Walking through a minibinder against a DUF2225 domain protein

The most distinctive feature of this site is a tyrosine in a target loop, an aromatic ring in a neighborhood rich in lysine. The target is a DUF2225 domain-containing protein from Lachnospiraceae, and the binder is a 63-residue minibinder with three helices. Everything here, structures and binding effects alike, was calculated rather than measured.

Target sequence: MDANEKNDKEKIDLEKAAIIEKTYTCPVCDKNFHTKAVKASSAKFVATMADLRPIHSNINVTKYDAICCPNCGFSALTKNFTSSTASQRKLIREKIQTNYKSHEEAACDIYTTETAISRMKMALLCTVTKGGKDSEVGNVCLKISWLYQDLADELPEDAPDAAAKKELYLKEADNAAMNAYERLTNARMRESFPIAGMNETTLDYLLAYYASKKGEYQTAMRLLSGVVTSRSISPRLKDKALELKEQVTHLREQEEQ

Starting design: MSLIEKLARALLIFFPDEEVKKALKKILKEYKESGGKNEEKYLDLLYEIFFKNEDEFSNFFKF

That tyrosine is the target's Y100, with K101 beside it and K95 on the helix just before. Further along, the target's L124, L125 and V128 form a greasy strip, and E172, E182 and R183 add charge at the edge. In the starting model, the binder's helix 1 lies along the strip: L7 packs on V128, A10 on L124, and R9 forms a salt bridge with E182. On helix 3, E40 and D44 pair with K95, while Y47 packs on K95 and T129 and hydrogen-bonds to T129. Each variant below is compared with the working design, the best one so far.

1. In the K6H/L7Y variant, recognition of the target is predicted to be far poorer than in the working design, which stays as it was. Before the swaps, the binder's K6 packs on the target's R183 despite their like charges, and L7 packs on V128. Afterwards the model settles on no trustworthy pose, so the new contacts can't be read. Tyrosine is bulkier and more polar than leucine, which may suit the V128 contact badly, but the two swaps came together and either could be to blame.

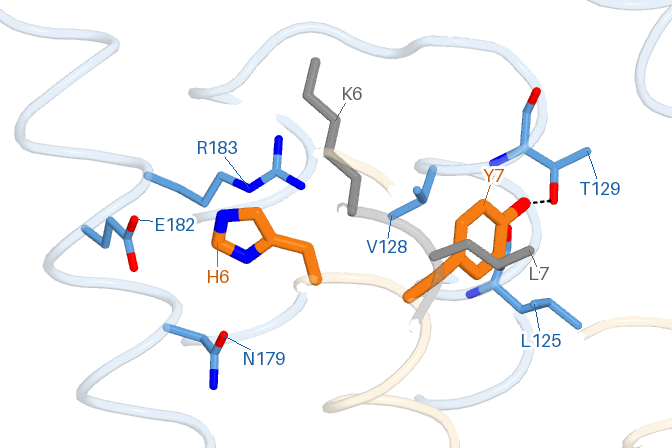
K6H and L7Y on helix 1, near the target's V128, E182 and R183; the old side chains are gray, the new ones orange and the target's residues blue. Only one of the repeated predictions is pictured each time, with dashes for its possible hydrogen bonds; some don't hold up in repeat predictions, and the text doesn't count them.

2. Scoring D44Q/F63H suggests roughly unchanged binding to the target, so the working design is kept. The binder's D44 gives up its salt bridge with K95, and Q44 hydrogen-bonds to N99 instead. F63, in the C-terminal loop, had packed on A106; H63 only grazes K165. The whole pose shifts: K6 and L7 lose their contacts with R183 and V128, while Y47 and F51 gain packing on L125, and F51 also reaches M122. Perhaps these gains and losses offset one another.

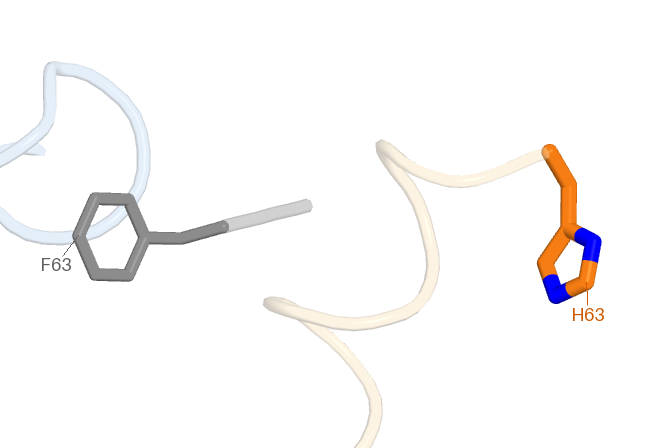
F63H in the binder's C-terminal loop, with the old binder laid onto the new pose and no target residue close enough to be drawn.

3. Against the working design, D44W/Y47S likely loses on binding, and by a wide margin, so neither swap is carried forward. D44 had paired with the target's K95, and Y47 had packed on K95 and T129 with a hydrogen bond to T129. No reliable pose emerges for the variant. Tryptophan has no negative charge to offer K95, and serine is too small to replace tyrosine's packing, so both swaps plausibly hurt; the pair can't say which matters more.

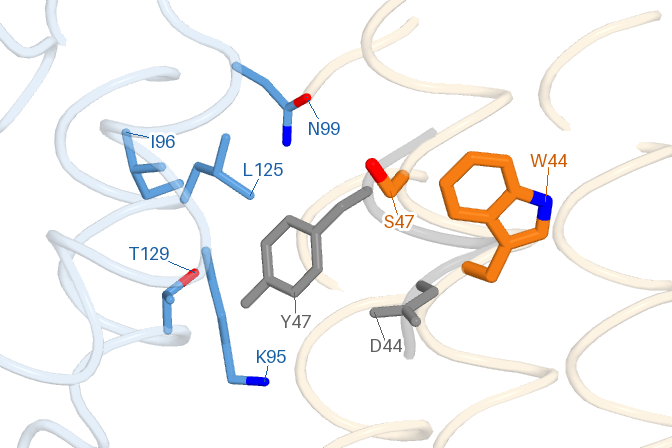
Y47S and D44W on helix 3, near the target's K95, N99 and T129.

4. The L3Q/F60P variant of the binder is predicted to engage the target far more strongly than the working design did, and it becomes the new working design. At the start of helix 1, L3 had only grazed V128; the side chain of Q3 now hydrogen-bonds to V128's backbone. In the loop after helix 3, F60 had no steady contact, whereas P60 packs on S118. A10 also gains packing on V128. Glutamine's polar side chain can make a hydrogen bond that leucine's cannot, though the credit can't be divided between the swaps.

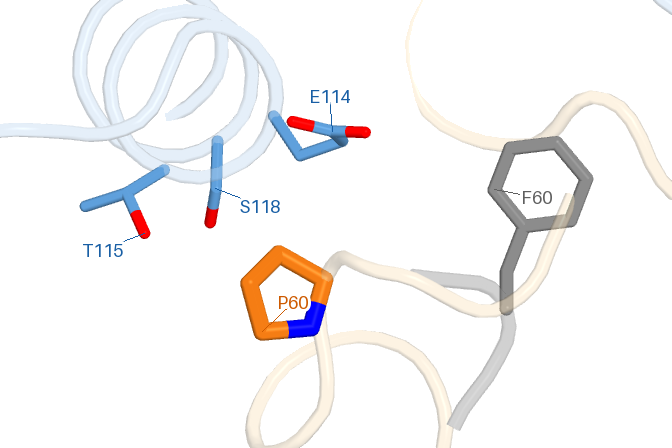
F60P in the loop after helix 3, with the old binder laid onto the new pose, near the target's E114, T115 and S118.

5. With P60Y, the overall complex seems more tightly bound, according to the prediction, and this single swap is carried forward. The contacts don't explain why: P60 had packed on the target's S118, and Y60 makes no steady contact of its own in this model. Because nothing else changed, the predicted gain does belong to position 60, but its cause stays open.

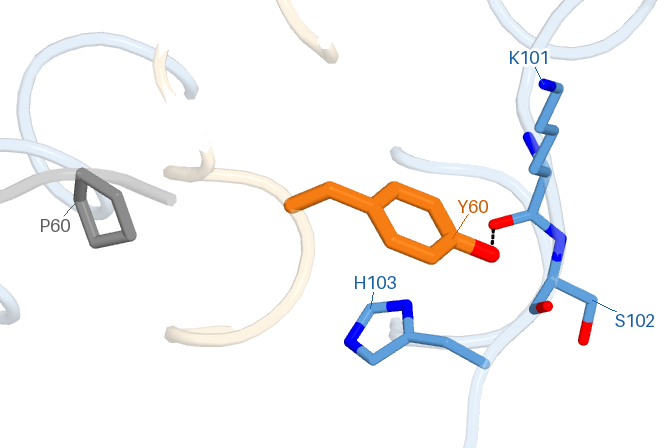
P60Y in the same loop, with the old binder laid onto the new pose, near the target's K101, S102 and H103.

6. In the A10G/L11W variant, recognition of the target is expected to be far poorer than in the working design, which remains in place. The binder's A10 had packed on L124 and V128 from the middle of helix 1, while L11 had barely met L125. The variant has no dependable pose to compare. Glycine offers no side chain for packing and tends to loosen helices, while tryptophan adds a great deal of bulk; either could disturb helix 1.

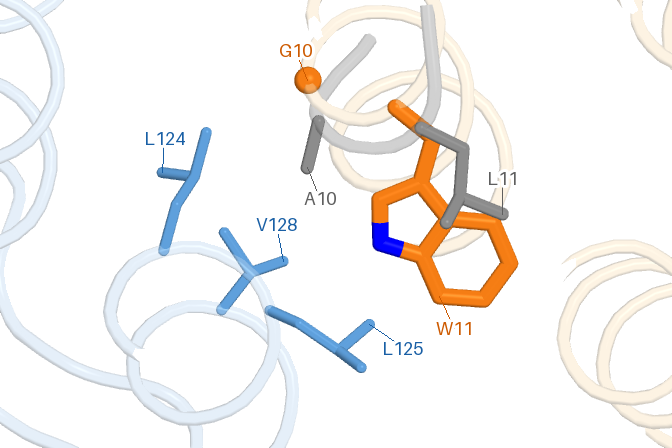
A10G and L11W on helix 1, near the target's L124, L125 and V128.

7. Scoring A10Y suggests much poorer binding to the target, and the working design is unchanged. Here position 10 is tested alone. Y10 keeps A10's packing on L124 and V128 and adds V137, C141 and N179, so locally it looks richer. But the pose shifts: M1 and K6 lose R183, and R9 is left with its positive charge close to R183's. A likely reading is that the large ring doesn't fit where a small alanine did and pushes the helix out of place.

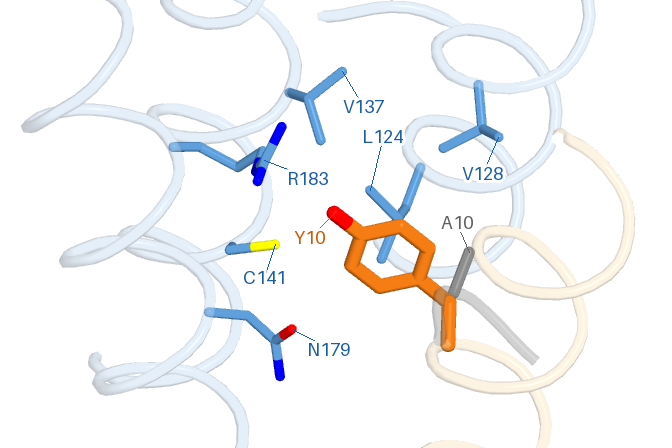
A10Y on helix 1, near the target's L124, V128, C141 and N179.

8. Against the working design, A10M/L12Y likely loses on binding, again heavily, and is set aside. M10 holds on to L124 and V128 and adds L125. L12 had only brushed N175, and Y12 has no steady contact. Elsewhere, I13 loses its backbone hydrogen bond to K121 and its packing on L124, and M1 loses R183. Added bulk at position 10 may again cost more than its extra contact brings, although L12Y could share the blame.

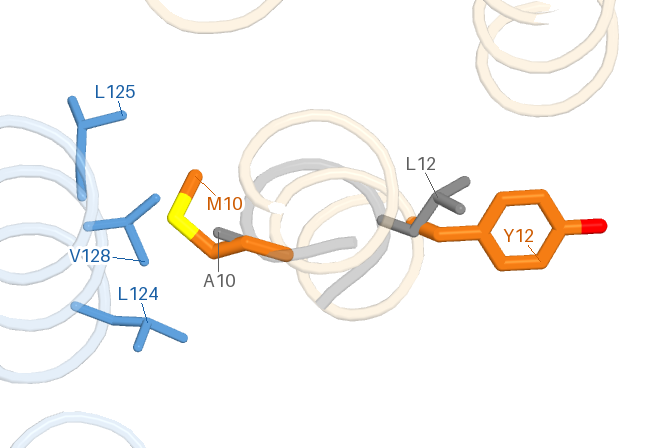
A10M and L12Y on helix 1, near the target's L124, L125 and V128.

9. The F14I/F51L variant of the binder is predicted to engage the target more strongly than the working design did, and it takes over as the working design. I14 keeps the backbone hydrogen bond to K121 and the packing there, exchanging M122 for L125. On helix 3, L51 keeps N99 but drops I96. Y60's backbone now hydrogen-bonds to H103, and P16 packs on E172, while I13 loses its backbone bond to K121. Isoleucine is greasy, which suits L125, but the swaps weren't separated.

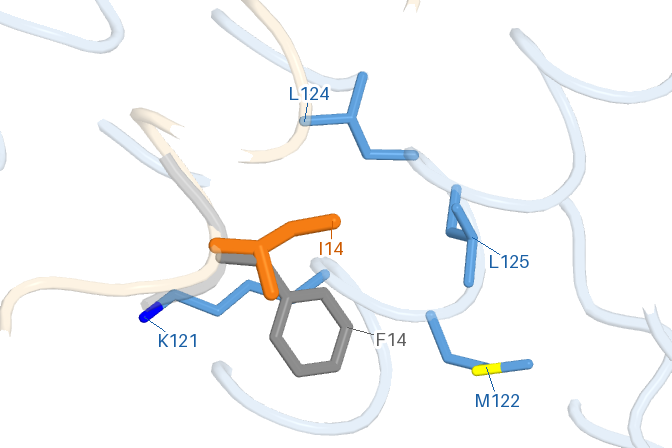
F14I at the end of helix 1, near the target's K121, M122 and L125.

10. With Y47I/F63S, the overall complex seems far more loosely bound in the prediction, so the working design stands. I47 packs on K95 and I96, but its side chain can't make the hydrogen bond that Y47 made to T129. F63 had packed on N99, Y100 and M122; S63 has no steady contact. The pose also shifts, and M1 and K6 lose R183. Losing tyrosine's polar group and phenylalanine's ring may both contribute.

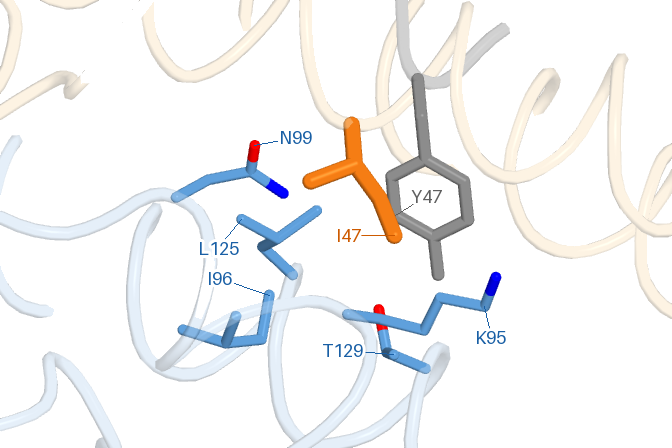
Y47I on helix 3, near the target's K95, I96 and T129.

11. In the K62H variant, recognition of the target is predicted to be about equal to that of the working design, which is retained. Position 62 lies in the C-terminal loop, where its backbone hydrogen-bonds to the backbone of K101 and its side chain packs on H103. Both contacts survive the swap, which probably explains the tie.

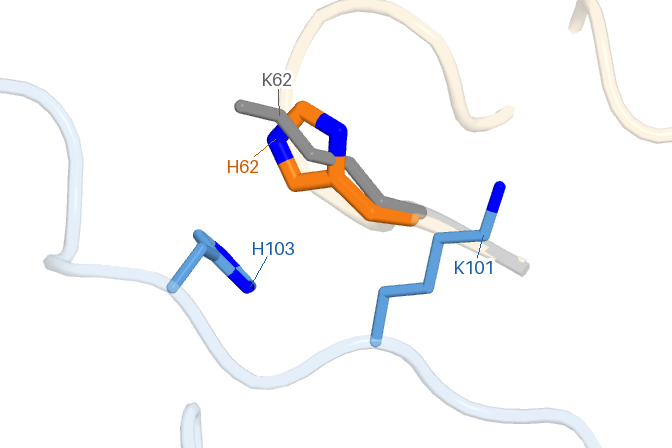
K62H in the C-terminal loop, near the target's K101 and H103.

12. Scoring I14L/E18Q suggests about the same binding to the target, and neither swap is adopted. L14 keeps all of I14's contacts with K121 and L125 and adds L124, as one greasy side chain replaces another of equal size. E18, on helix 2, had a salt bridge with K171; uncharged Q18 has no steady contact. The salt bridge may add little, or the new packing may make up for it.

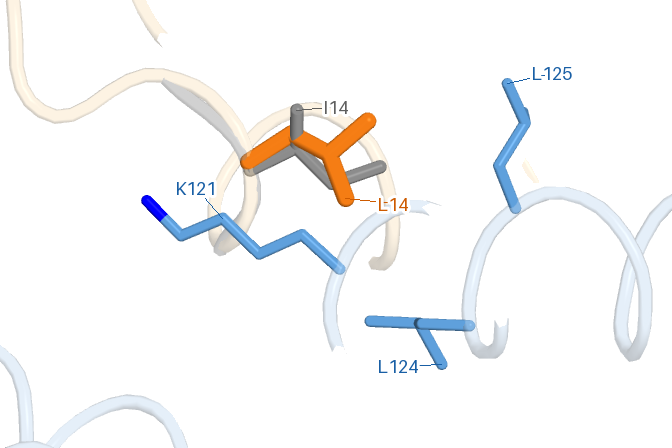
I14L on helix 1, near the target's K121, L124 and L125.

13. Against the working design, S58G likely ties on binding, near enough, so S58 is kept. In the loop after helix 3, S58 hydrogen-bonds to the target's S118, and glycine, having no side chain, loses that contact. As this swap stands alone, the bond appears to be worth little in the prediction.

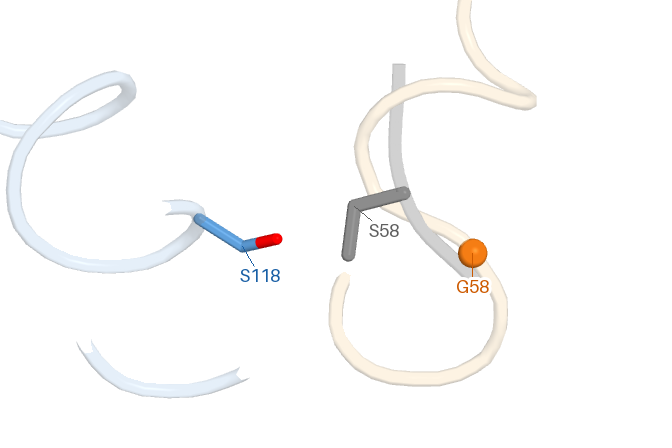
S58G in the loop after helix 3, near the target's S118.

14. The R9K/I13F variant of the binder is predicted to engage the target far less strongly than the working design did, and it isn't carried forward. K9 keeps the salt bridge with E182, as its positive charge allows. I13 had packed on L124, I144, A176 and N179, but F13 holds only N179. The pose shifts, and M1 and K6 lose R183. The bulkier ring at position 13 is the likelier culprit, though R9K isn't cleared.

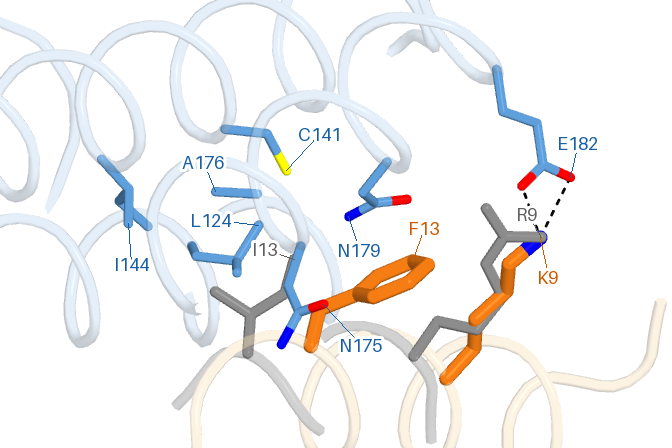
I13F and R9K on helix 1, near the target's L124, I144, N179 and E182.

15. With F57L/F63Y, the overall complex seems just about as tightly bound, by the model's estimate, and the working design doesn't change. L57 keeps F57's packing on S118, K121 and M122. Y63 loses F63's contacts with N99, Y100 and M122, Y60 loses its hydrogen bonds to E105 and R119, and F61 loses C68. In return, F50 packs on M122 and Y60 on S118. The contacts alone don't make clear why so much loss costs so little.

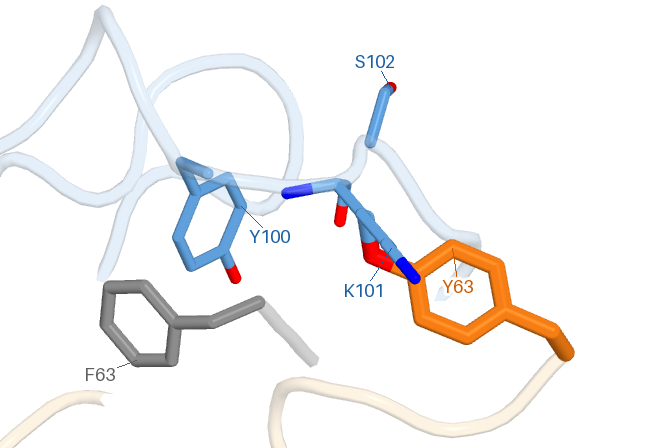
F63Y in the C-terminal loop, with the old binder laid onto the new pose, near the target's Y100, K101 and S102.

16. In the I14R/F50V variant, recognition of the target is predicted to be far poorer than in the working design, which is kept. I14 had packed on K121 and L125, and F50 on L125. No believable pose remains. Arginine would bring a positive charge toward K121, and valine is much smaller than phenylalanine; either could weaken this greasy patch.

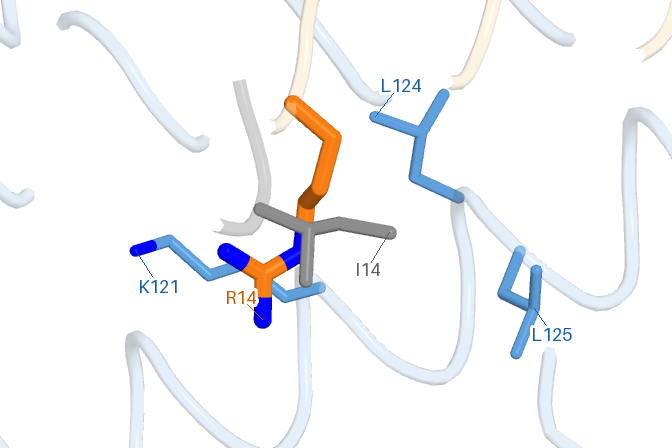
I14R on helix 1, near the target's K121, L124 and L125.

The best design overall is therefore the one from the ninth variant, which carries L3Q, F14I, F51L and F60Y relative to the start. It is predicted to bind far better than the starting design.

Final design: MSQIEKLARALLIIFPDEEVKKALKKILKEYKESGGKNEEKYLDLLYEIFLKNEDEFSNYFKF

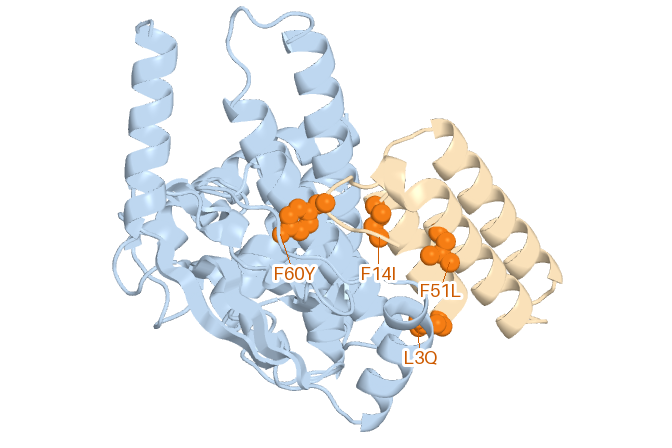
The whole final complex, with the target in pale blue, the binder in pale orange and the side chains that differ from the start as orange spheres.

What does this target want from a binder? The predictions favor a close-fitting helix 1 against L124, L125 and V128. Position 10 should stay a small alanine: tyrosine alone fares far worse there, and glycine and methionine fail in company. Position 14 wants a medium-sized greasy side chain, isoleucine or leucine, and probably not a positive charge. Isoleucine at 13 looks preferable to phenylalanine, and K6 and L7 are best left together, though those lessons come from paired swaps.

On helix 3, Y47 seems valuable for packing on K95 and hydrogen-bonding to T129; serine and isoleucine both did badly there, each with a partner. Acidic residues suit K95, but D44's charge may be dispensable, since D44Q came out level alongside F63H.

In the C-terminal loop, tyrosine at 60 is favored over proline, for reasons the contacts don't show. Positions 58 and 62 tolerate change. F63 reaches Y100, yet histidine and tyrosine there came out level in paired variants, so that contact may matter less than it looks. Above all, the predictions warn against judging a swap by its local contacts: A10Y gained several and still fell far behind.